Side-chain choices in a minibinder against an Agaricus bisporus lectin domain

The starting design is an 84-residue helical minibinder directed at a ricin B lectin domain-containing protein from Agaricus bisporus.

Starting design: SKEGLSPEELEKIREKFLKEFRKLEKKYNINKNQPNKKILEEFLEAVRKLAKKYPEQEDEAKRLIEDYKEKFEINKKYQELKKQ

Target: MAQARKIPLDLPGTRILNGANWANNSATENLATNSGTLIIFDQSTPGQDADRWLIHNYLDGYKIFNMGSNNWASVSRGNTVLGVPEFDGQTCKWAIEYSGNGEEFWIRVPREGGGGAVWTIRPASDQGPTTVFLDLLKETDPNQRIKFVV

The predicted pose of the binder on its target:
Amino acid sequence: MAQARKIPLDLPGTRILNGANWANNSATENLATNSGTLIIFDQSTPGQDADRWLIHNYLDGYKIFNMGSNNWASVSRGNTVLGVPEFDGQTCKWAIEYSGNGEEFWIRVPREGGGGAVWTIRPASDQGPTTVFLDLLKETDPNQRIKFVV
Amino acid sequence: SKEGLSPEELEKIREKFLKEFRKLEKKYNINKNQPNKKILEEFLEAVRKLAKKYPEQEDEAKRLIEDYKEKFEINKKYQELKKQ
């Protein structure tokens, strides 16, 4: 089978990849708000399942949970995506759409009629970690391409 | 009750509730490690008591209780799978 278009639902060993990097989240490291922590894309294997995720159906979209931090991926201030401990249906609901290319997807803020901003993995600053921002979809931008690996 | 409160008063109540809720999260260390069942139940009982103090936030409190129950079940199933 040449096309893998299925999102791995309810498989808590799932990694979320961008290029050669994968997402991790800690409850205590890389704090960005009083309760929210950065979602870091790198090649680290931090202990306690910080790089393992569960994708679960939520209404007409998905919610994305980190097995190590017990955080939900959430829209946050400044067009960022953080891991946060409290689920909120307005900020923690995601669309996940097949990009039409290989095993790659876009993770998108749900919007009526489509076209919401997507996860965009890039450095927070010149000296900062590679983390998740929200930006307009650019279909050729590799920093917006997501793979799910179980 | 909600009948006598302005939107500004309701927002201040919500902010106080959330501030106290986050203190409970820290007290029980509920988010940094997988909680055991006893710690979860003590935390949830504390949240129910907090909801009685802020009845305008009853729906929010119920939602938070269900969220933490769900997170516990997710982690329980994951730990069982890792042992297989």

All structures and binding effects described here are computed rather than measured.

Helix 3 supplies most of the interface. Asp67 hydrogen-bonds to target Trp72 and the backbone of target Phe87, Glu70 pairs with target Lys63, and Lys71 and Ile74 lie against target Phe65. Farther along, Asn75 bonds to target Asn70, while Tyr78 and Lys82 reach target Asp49. From helix 1, Phe21, Arg22 and Glu25 gather around target Glu86.

Residues belong to the binder unless labelled as the target's. Each variant is compared with the parent sequence, meaning the best design up to that point.

1. Asn31→Ser, Lys32→Leu, Lys71→Thr and Gln79→Lys are together predicted to be strongly deleterious. No reliable pose emerges. In the parent, Lys71 rests on target Phe65 and Trp72 and bonds to the backbone of target Asn70 and Pro85, a reach threonine cannot match. The other positions make little or no contact, so Lys71 is the likeliest loss.

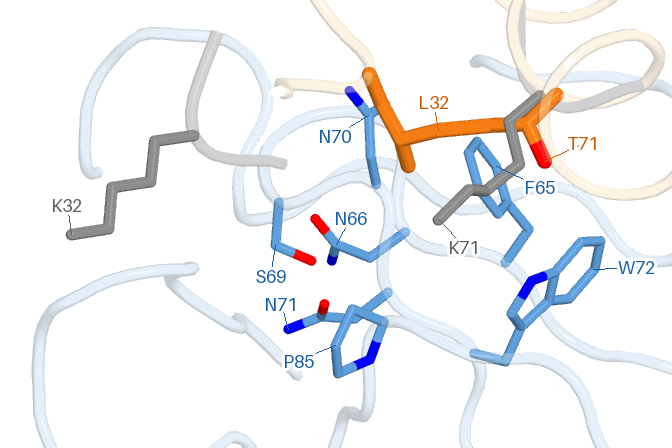
Lys71→Thr and Lys32→Leu overlaid on the earlier pose near target Phe65, Asn70 and Trp72, with old side chains gray, new ones orange and target residues blue. Dashes in these pictures mark polar contacts in a single prediction; the text counts only contacts that most of the models share.

2. Phe21→Met with Arg22→Glu is expected to hurt binding. Both original residues engage target Glu86, the arginine through a salt bridge. Putting an acid there plausibly turns attraction into repulsion, although the variant cannot be placed well enough to check.

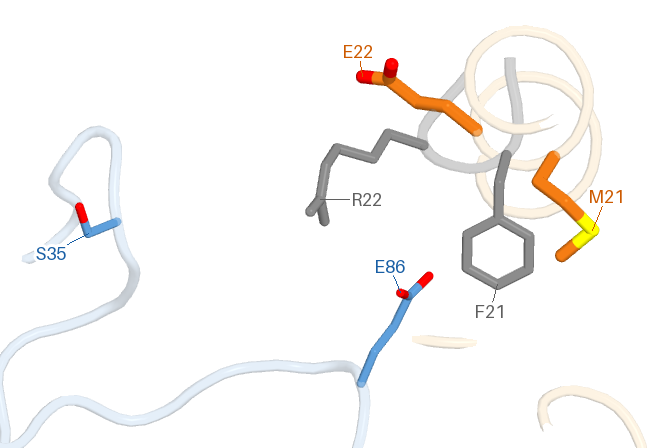
Arg22→Glu and Phe21→Met beside target Ser35 and Glu86.

3. With Asn33→Pro, Leu64→Tyr, Ile74→Asn and Lys82→Glu, the modelled interface deteriorates sharply. The binding mode is uncertain, leaving only the old contacts as a guide. Ile74 covers target Phe65 and Met67, a greasy surface that probably suits a polar amide poorly. Leu64's contact with target Glu86 and Lys82's salt bridge to target Asp49 are also at stake.

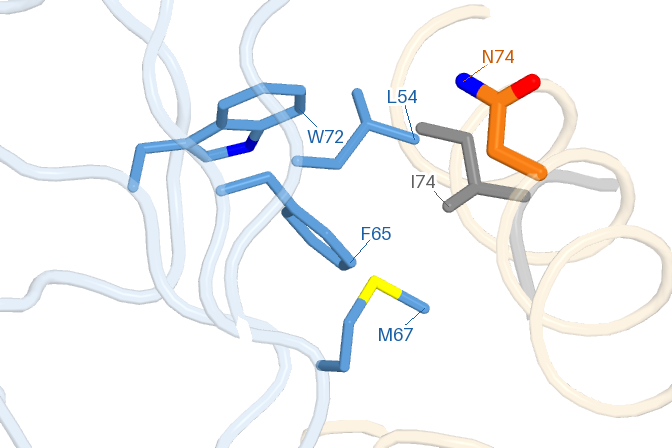
Ile74→Asn superimposed on the earlier pose, with target Leu54, Phe65, Met67 and Trp72.

4. Pro35→Phe, Arg63→Ala and Tyr78→Trp are computed to be highly favorable. Trp78 keeps tyrosine's contacts with target Pro12, Asp49 and Met67 and extends to target Gly13 and Arg52. The indole offers more surface while still donating a hydrogen bond to target Asp49, which probably explains much of the gain: Phe35 has no stable contact, and Ala63 gives up a backbone bond. Elsewhere, Arg14, Asn31 and Gln34 gain polar interactions. This variant becomes the parent sequence.

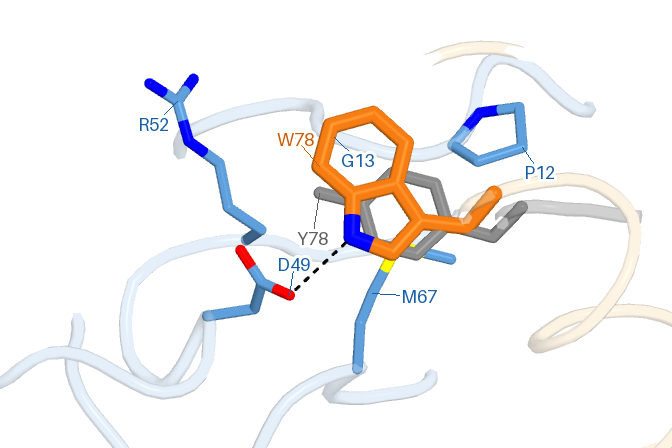
Tyr78→Trp among target Pro12, Gly13, Asp49, Arg52 and Met67.

5. The variant carrying Glu25→Arg and Ala63→Arg is superior by the score. Glu25 holds a negative charge close to target Glu86, whereas Arg25 forms a salt bridge with it and bonds to the backbone of target Leu31 and Thr33. Arg22 gives up its own bridge and settles against target Ala32, Thr33 and Asn34. Because the restored Arg63 finds no lasting partner, the charge reversal looks the more useful change. Both substitutions are carried forward.

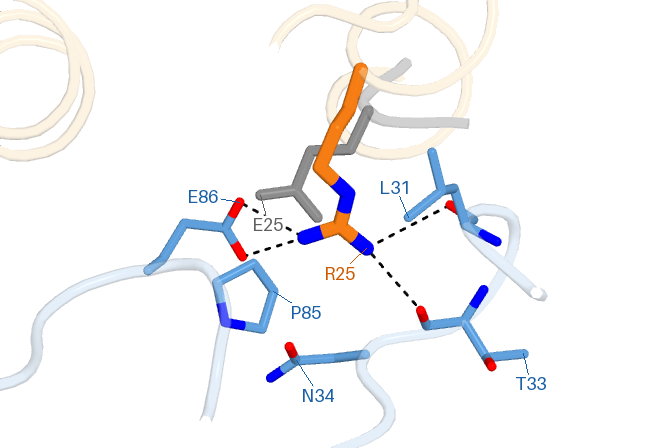
Glu25→Arg with target Leu31, Thr33, Pro85 and Glu86.

6. Glu70→Lys, Asn75→Leu, Lys77→Ala and Leu81→Ile are computed to be unfavorable. Lys70 touches target His56 but forfeits the salt bridge to target Lys63. Leu75 trades a hydrogen bond to target Asn70 for packing that includes target Phe65 and Met67. Little changes at positions 77 and 81, so the added nonpolar contact apparently fails to repay the lost polar interactions.

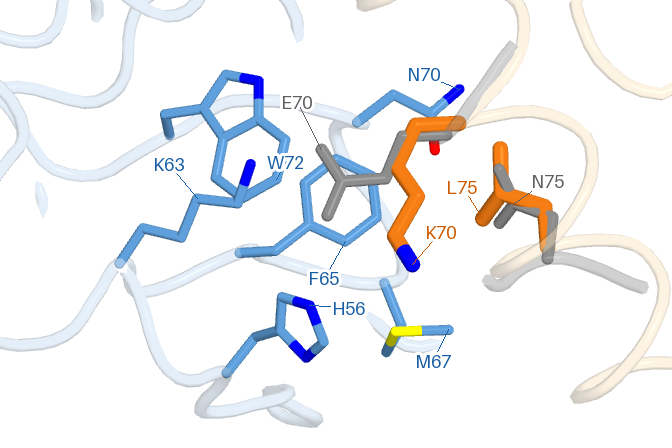
Asn75→Leu and Glu70→Lys near target His56, Lys63, Met67 and Asn70.

7. Combining Arg25→Glu, Asp67→Leu and Trp78→Tyr is expected to hurt binding greatly. There is no dependable model of the complex. The reversions would return an acid to the neighborhood of target Glu86 and shrink the ring at position 78, while leucine's side chain cannot reproduce Asp67's hydrogen bonds to target Trp72 and Phe87.

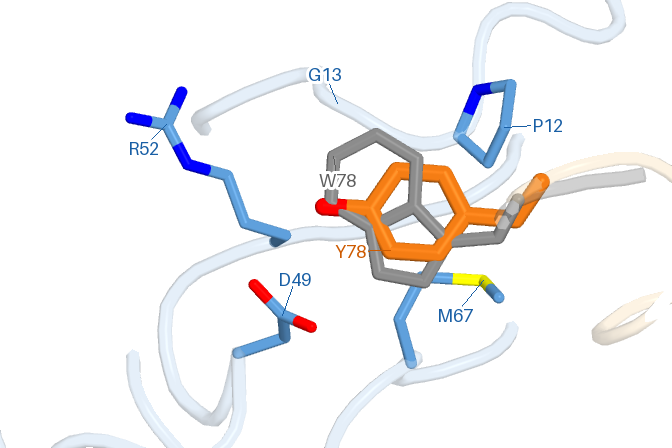
Trp78→Tyr beside target Pro12, Asp49, Arg52 and Met67.

8. Lys26→Ile, Asn31→Ser and Lys71→Gly give a variant that is far inferior by the score. Its placement is unresolved. Glycine removes all of Lys71's side-chain interactions and tends to destabilize a helix. Lys26's contact with target Leu31 and Asn31's bond to target Asn70 may suffer too.

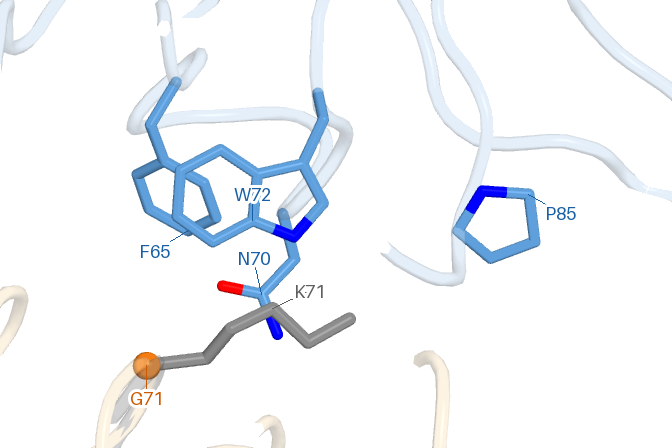
Lys71→Gly overlaid on the earlier pose, with target Phe65, Asn70, Trp72 and Pro85.

9. The modelled interface deteriorates greatly with Lys71→Arg, Lys77→Glu and Leu81→Gln. Arginine preserves the bonds to the backbone of target Asn70 and Pro85 but loses close packing with target Asn70 and Trp72, and Asp67 no longer nestles against target Phe87. The broad guanidinium may fit less well than lysine's slim tip. Gln81 still meets target Pro12, while Glu77 brings an acid to the fringe of target Asp10, possibly an added cost.

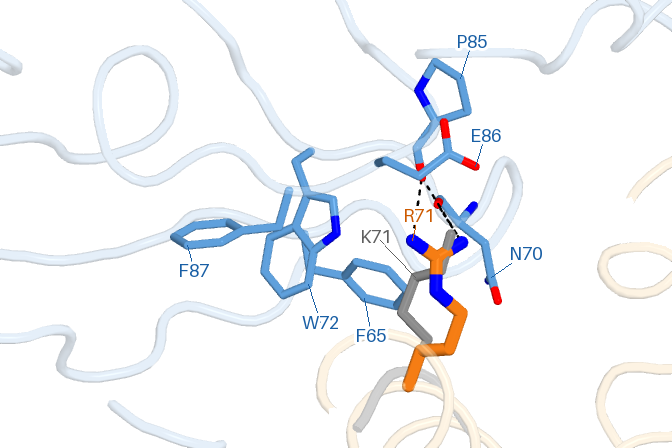
Lys71→Arg among target Phe65, Asn70, Trp72 and Pro85.

10. Glu70→Val plus Trp78→Glu is predicted to be severely deleterious. Val70 loses touch with target Lys63 and Trp72. Glu78 retains only target Met67 from the indole's broad footprint and sets a negative charge beside target Asp49. Lost surface and poorer electrostatics probably both contribute.

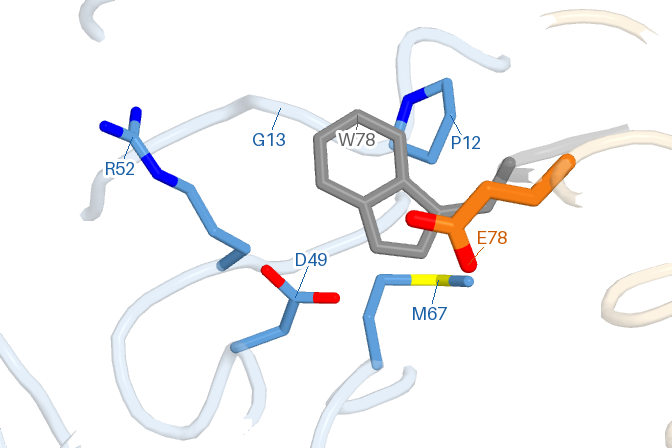
Trp78→Glu with target Pro12, Asp49, Arg52 and Met67.

11. Asn31→Lys, Lys71→Arg and Trp78→Tyr are together inferior by the score. Lys31 contacts target Ser69 and Asn70 without the former hydrogen bond, Arg71 again loses packing with target Asn70 and Trp72, and Tyr78 falls short of target Gly13 and Arg52. New contacts from Asp67 to target Trp72 and from Glu70 to target His56 may soften the penalty. The milder result suggests that Arg71 alone does not account for variant 9.

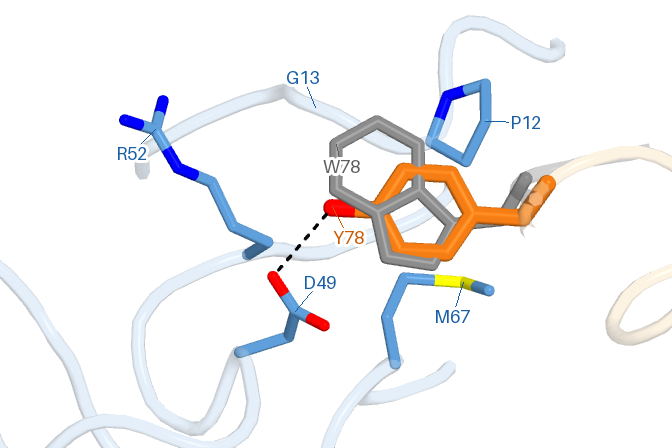
Trp78→Tyr facing target Pro12, Gly13, Asp49 and Arg52.

12. Arg22→Ala with Lys77→Arg is predicted to be roughly neutral. Alanine gives up most contact with the target loop from Ala32 to Asn34, and position 77 loses only a glancing approach to target Asp10. With Arg25 now pairing with target Glu86, Arg22 appears dispensable. The parent sequence stays as it is.

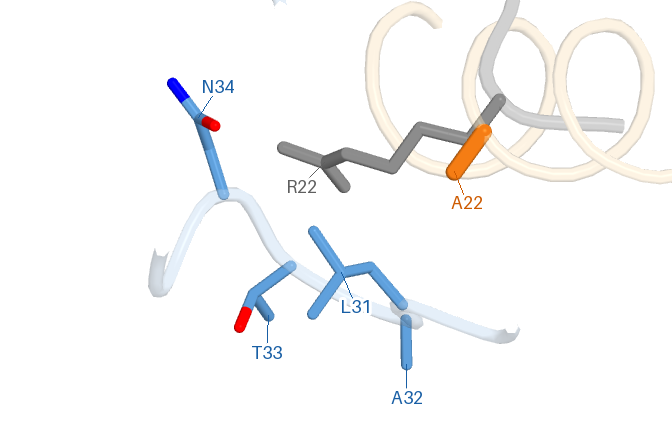
Arg22→Ala next to target Leu31, Ala32, Thr33 and Asn34.

13. With Asn31→Gln, Asp67→Asn, Asn75→Gln and Lys82→Glu, the modelled interface improves. From its loop, the longer Gln31 keeps the bond to target Asn70 and adds others to target Asn71 and the backbone of target Ser69 and Asn70. Asn67 retains aspartate's hydrogen bonds and, having a donor group, adds one to the backbone of target Pro85. Gln75 holds target Asn70 while reaching the backbone of target Met67. This richer network seems to outweigh Glu82 facing target Asp49 with a like charge, and Arg22 leaving the surface. All four substitutions enter the parent sequence.

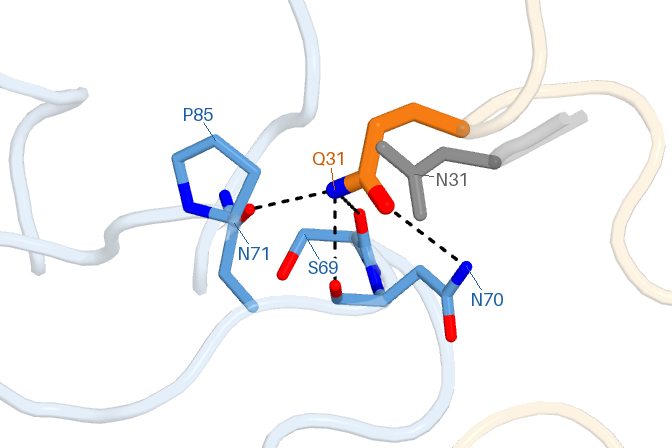
Asn31→Gln with target Ser69, Asn70, Asn71 and Pro85.

14. Arg22→Met, Gln75→Glu and Leu81→Met are expected to hurt binding. Glu75 loses both of glutamine's hydrogen bonds, consistent with a carboxylate being unable to donate to a backbone carbonyl. Gln31 also loses its bonds to target Asn70, and Met81 leaves target Pro12. Met22 gains contact with target Ala32, Thr33 and Asn34, apparently too little to compensate.

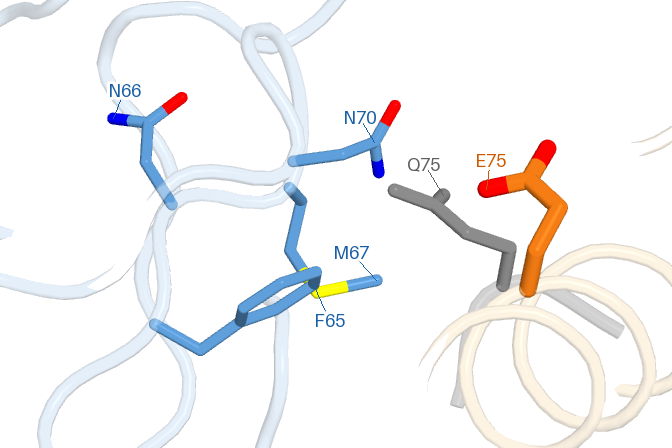
Gln75→Glu near target Phe65, Asn66, Met67 and Asn70.

15. Arg25→Asn and Asn67→Arg are computed to be very unfavorable. The prediction settles on no clear pose. Neutral Asn25 cannot form the salt bridge to target Glu86, and arginine is probably too long for the spot where Asn67 bonds to target Trp72, Pro85 and Phe87.

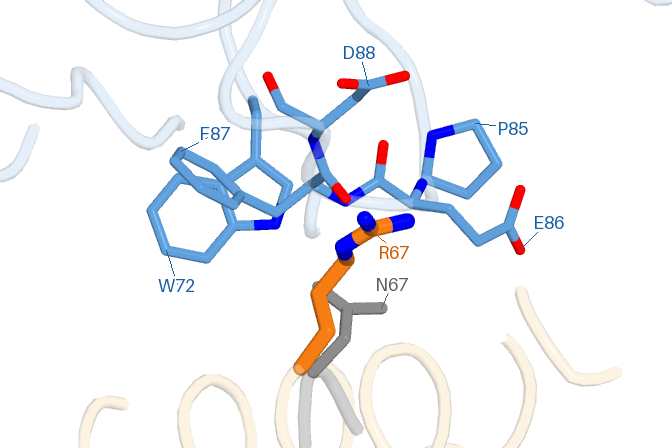
Asn67→Arg superimposed on the earlier pose, with target Trp72, Pro85, Glu86 and Phe87.

16. Introducing Asn67→Thr, Lys71→Tyr and Trp78→Val is predicted to be strongly deleterious. Without a trustworthy structure, the causes can only be inferred. Threonine lacks Asn67's amide, tyrosine puts a rigid ring where lysine stretches past target Phe65 and Trp72, and valine can neither cover the indole's patch nor bond to target Asp49.

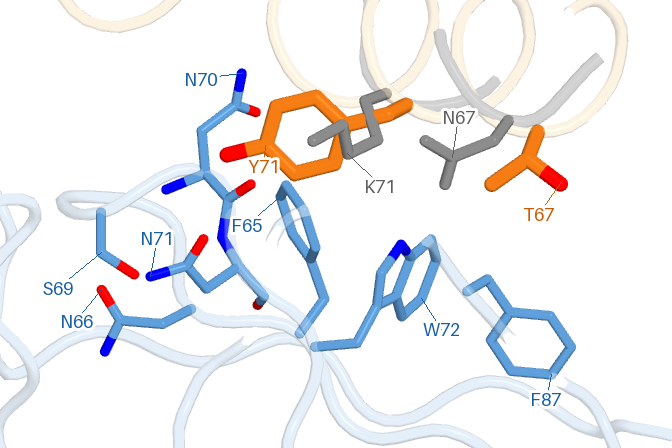
Lys71→Tyr and Asn67→Thr overlaid on the earlier pose near target Phe65, Asn70, Trp72 and Phe87.

17. A variant with Tyr68→Asn, Glu70→Leu, Lys71→Gln and Lys77→Glu is much inferior by the score. Its contacts cannot be assigned reliably. Leucine rules out the salt bridge to target Lys63, glutamine lacks Lys71's length and charge, and asparagine may be too short to keep Tyr68's hydrogen bond to target Glu86.

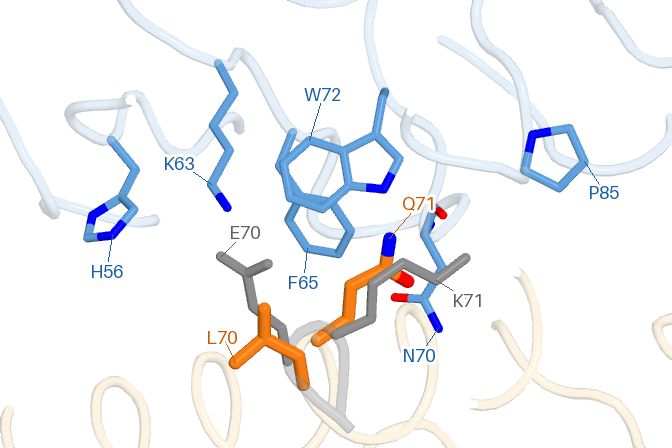
Lys71→Gln and Glu70→Leu with target His56, Lys63, Phe65 and Trp72.

18. Gln31→Leu, Lys32→Met and Glu70→Phe are computed to be unfavorable. Leu31 exchanges a hydrogen-bond network for nonpolar contact with target Leu31 and Pro85. Phe70 lies against target His56, Lys63 and Trp72 but offers no charge, and Met32 stays clear of the target. Lys71 and Trp78 also lose some packing. As in variant 6, hydrophobic contact seems a poor replacement for matched polar partners.

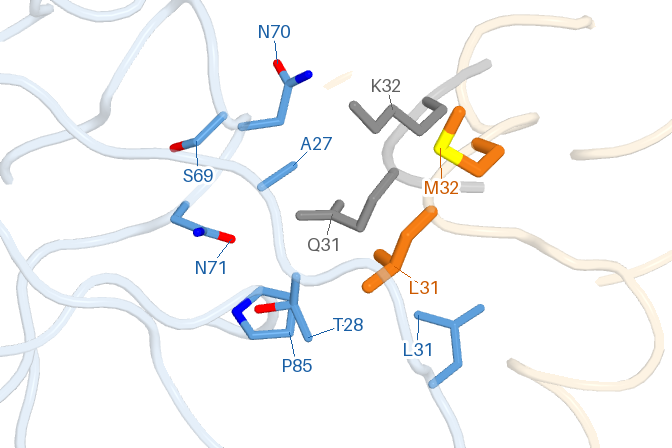
Gln31→Leu and Lys32→Met near target Ala27, Leu31, Asn70 and Pro85.

The best design overall is variant 13, which is far superior to the start by the score and has a confidently predicted interface. It carries Glu25→Arg, Asn31→Gln, Pro35→Phe, Asp67→Asn, Asn75→Gln, Tyr78→Trp and Lys82→Glu.

Final sequence: SKEGLSPEELEKIREKFLKEFRKLRKKYNIQKNQFNKKILEEFLEAVRKLAKKYPEQEDEAKRLIENYKEKFEIQKKWQELEKQ

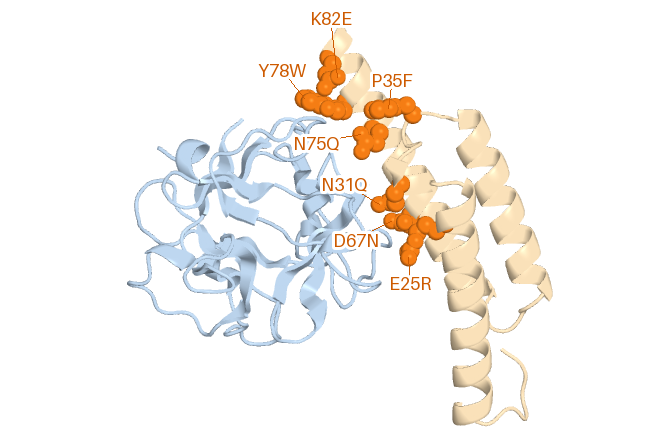
The whole final complex, with the target pale blue, the binder pale orange and side chains that differ from the start as orange spheres.

Every variant changes several residues, so the preferences at individual positions are inferences. At the center, the predictions favor lysine at 71, with its chain against target Phe65 and Trp72 and its amine bonded to the target backbone. Every variant replacing it fares worse, even with arginine. They also favor tryptophan at 78, spanning target Pro12 and Met67 while bonding to target Asp49, and a hydrophobic residue such as isoleucine at 74.

Around that core, the models prefer complementary charges: Arg25 for target Glu86 and Glu70 for target Lys63. Amides of suitable length, namely Gln31, Asn67 and Gln75, satisfy the target's exposed backbone and polar side chains. Position 22 looks tolerant once Arg25 is present, and Glu82 is more likely tolerated than helpful.

The predictions argue against acids at 25, 75 or 78, smaller side chains at 78, and bulky or nonpolar ones at 67. They also disfavor trading the hydrogen bonds and salt bridge at 31, 70 and 75 for hydrophobic contact.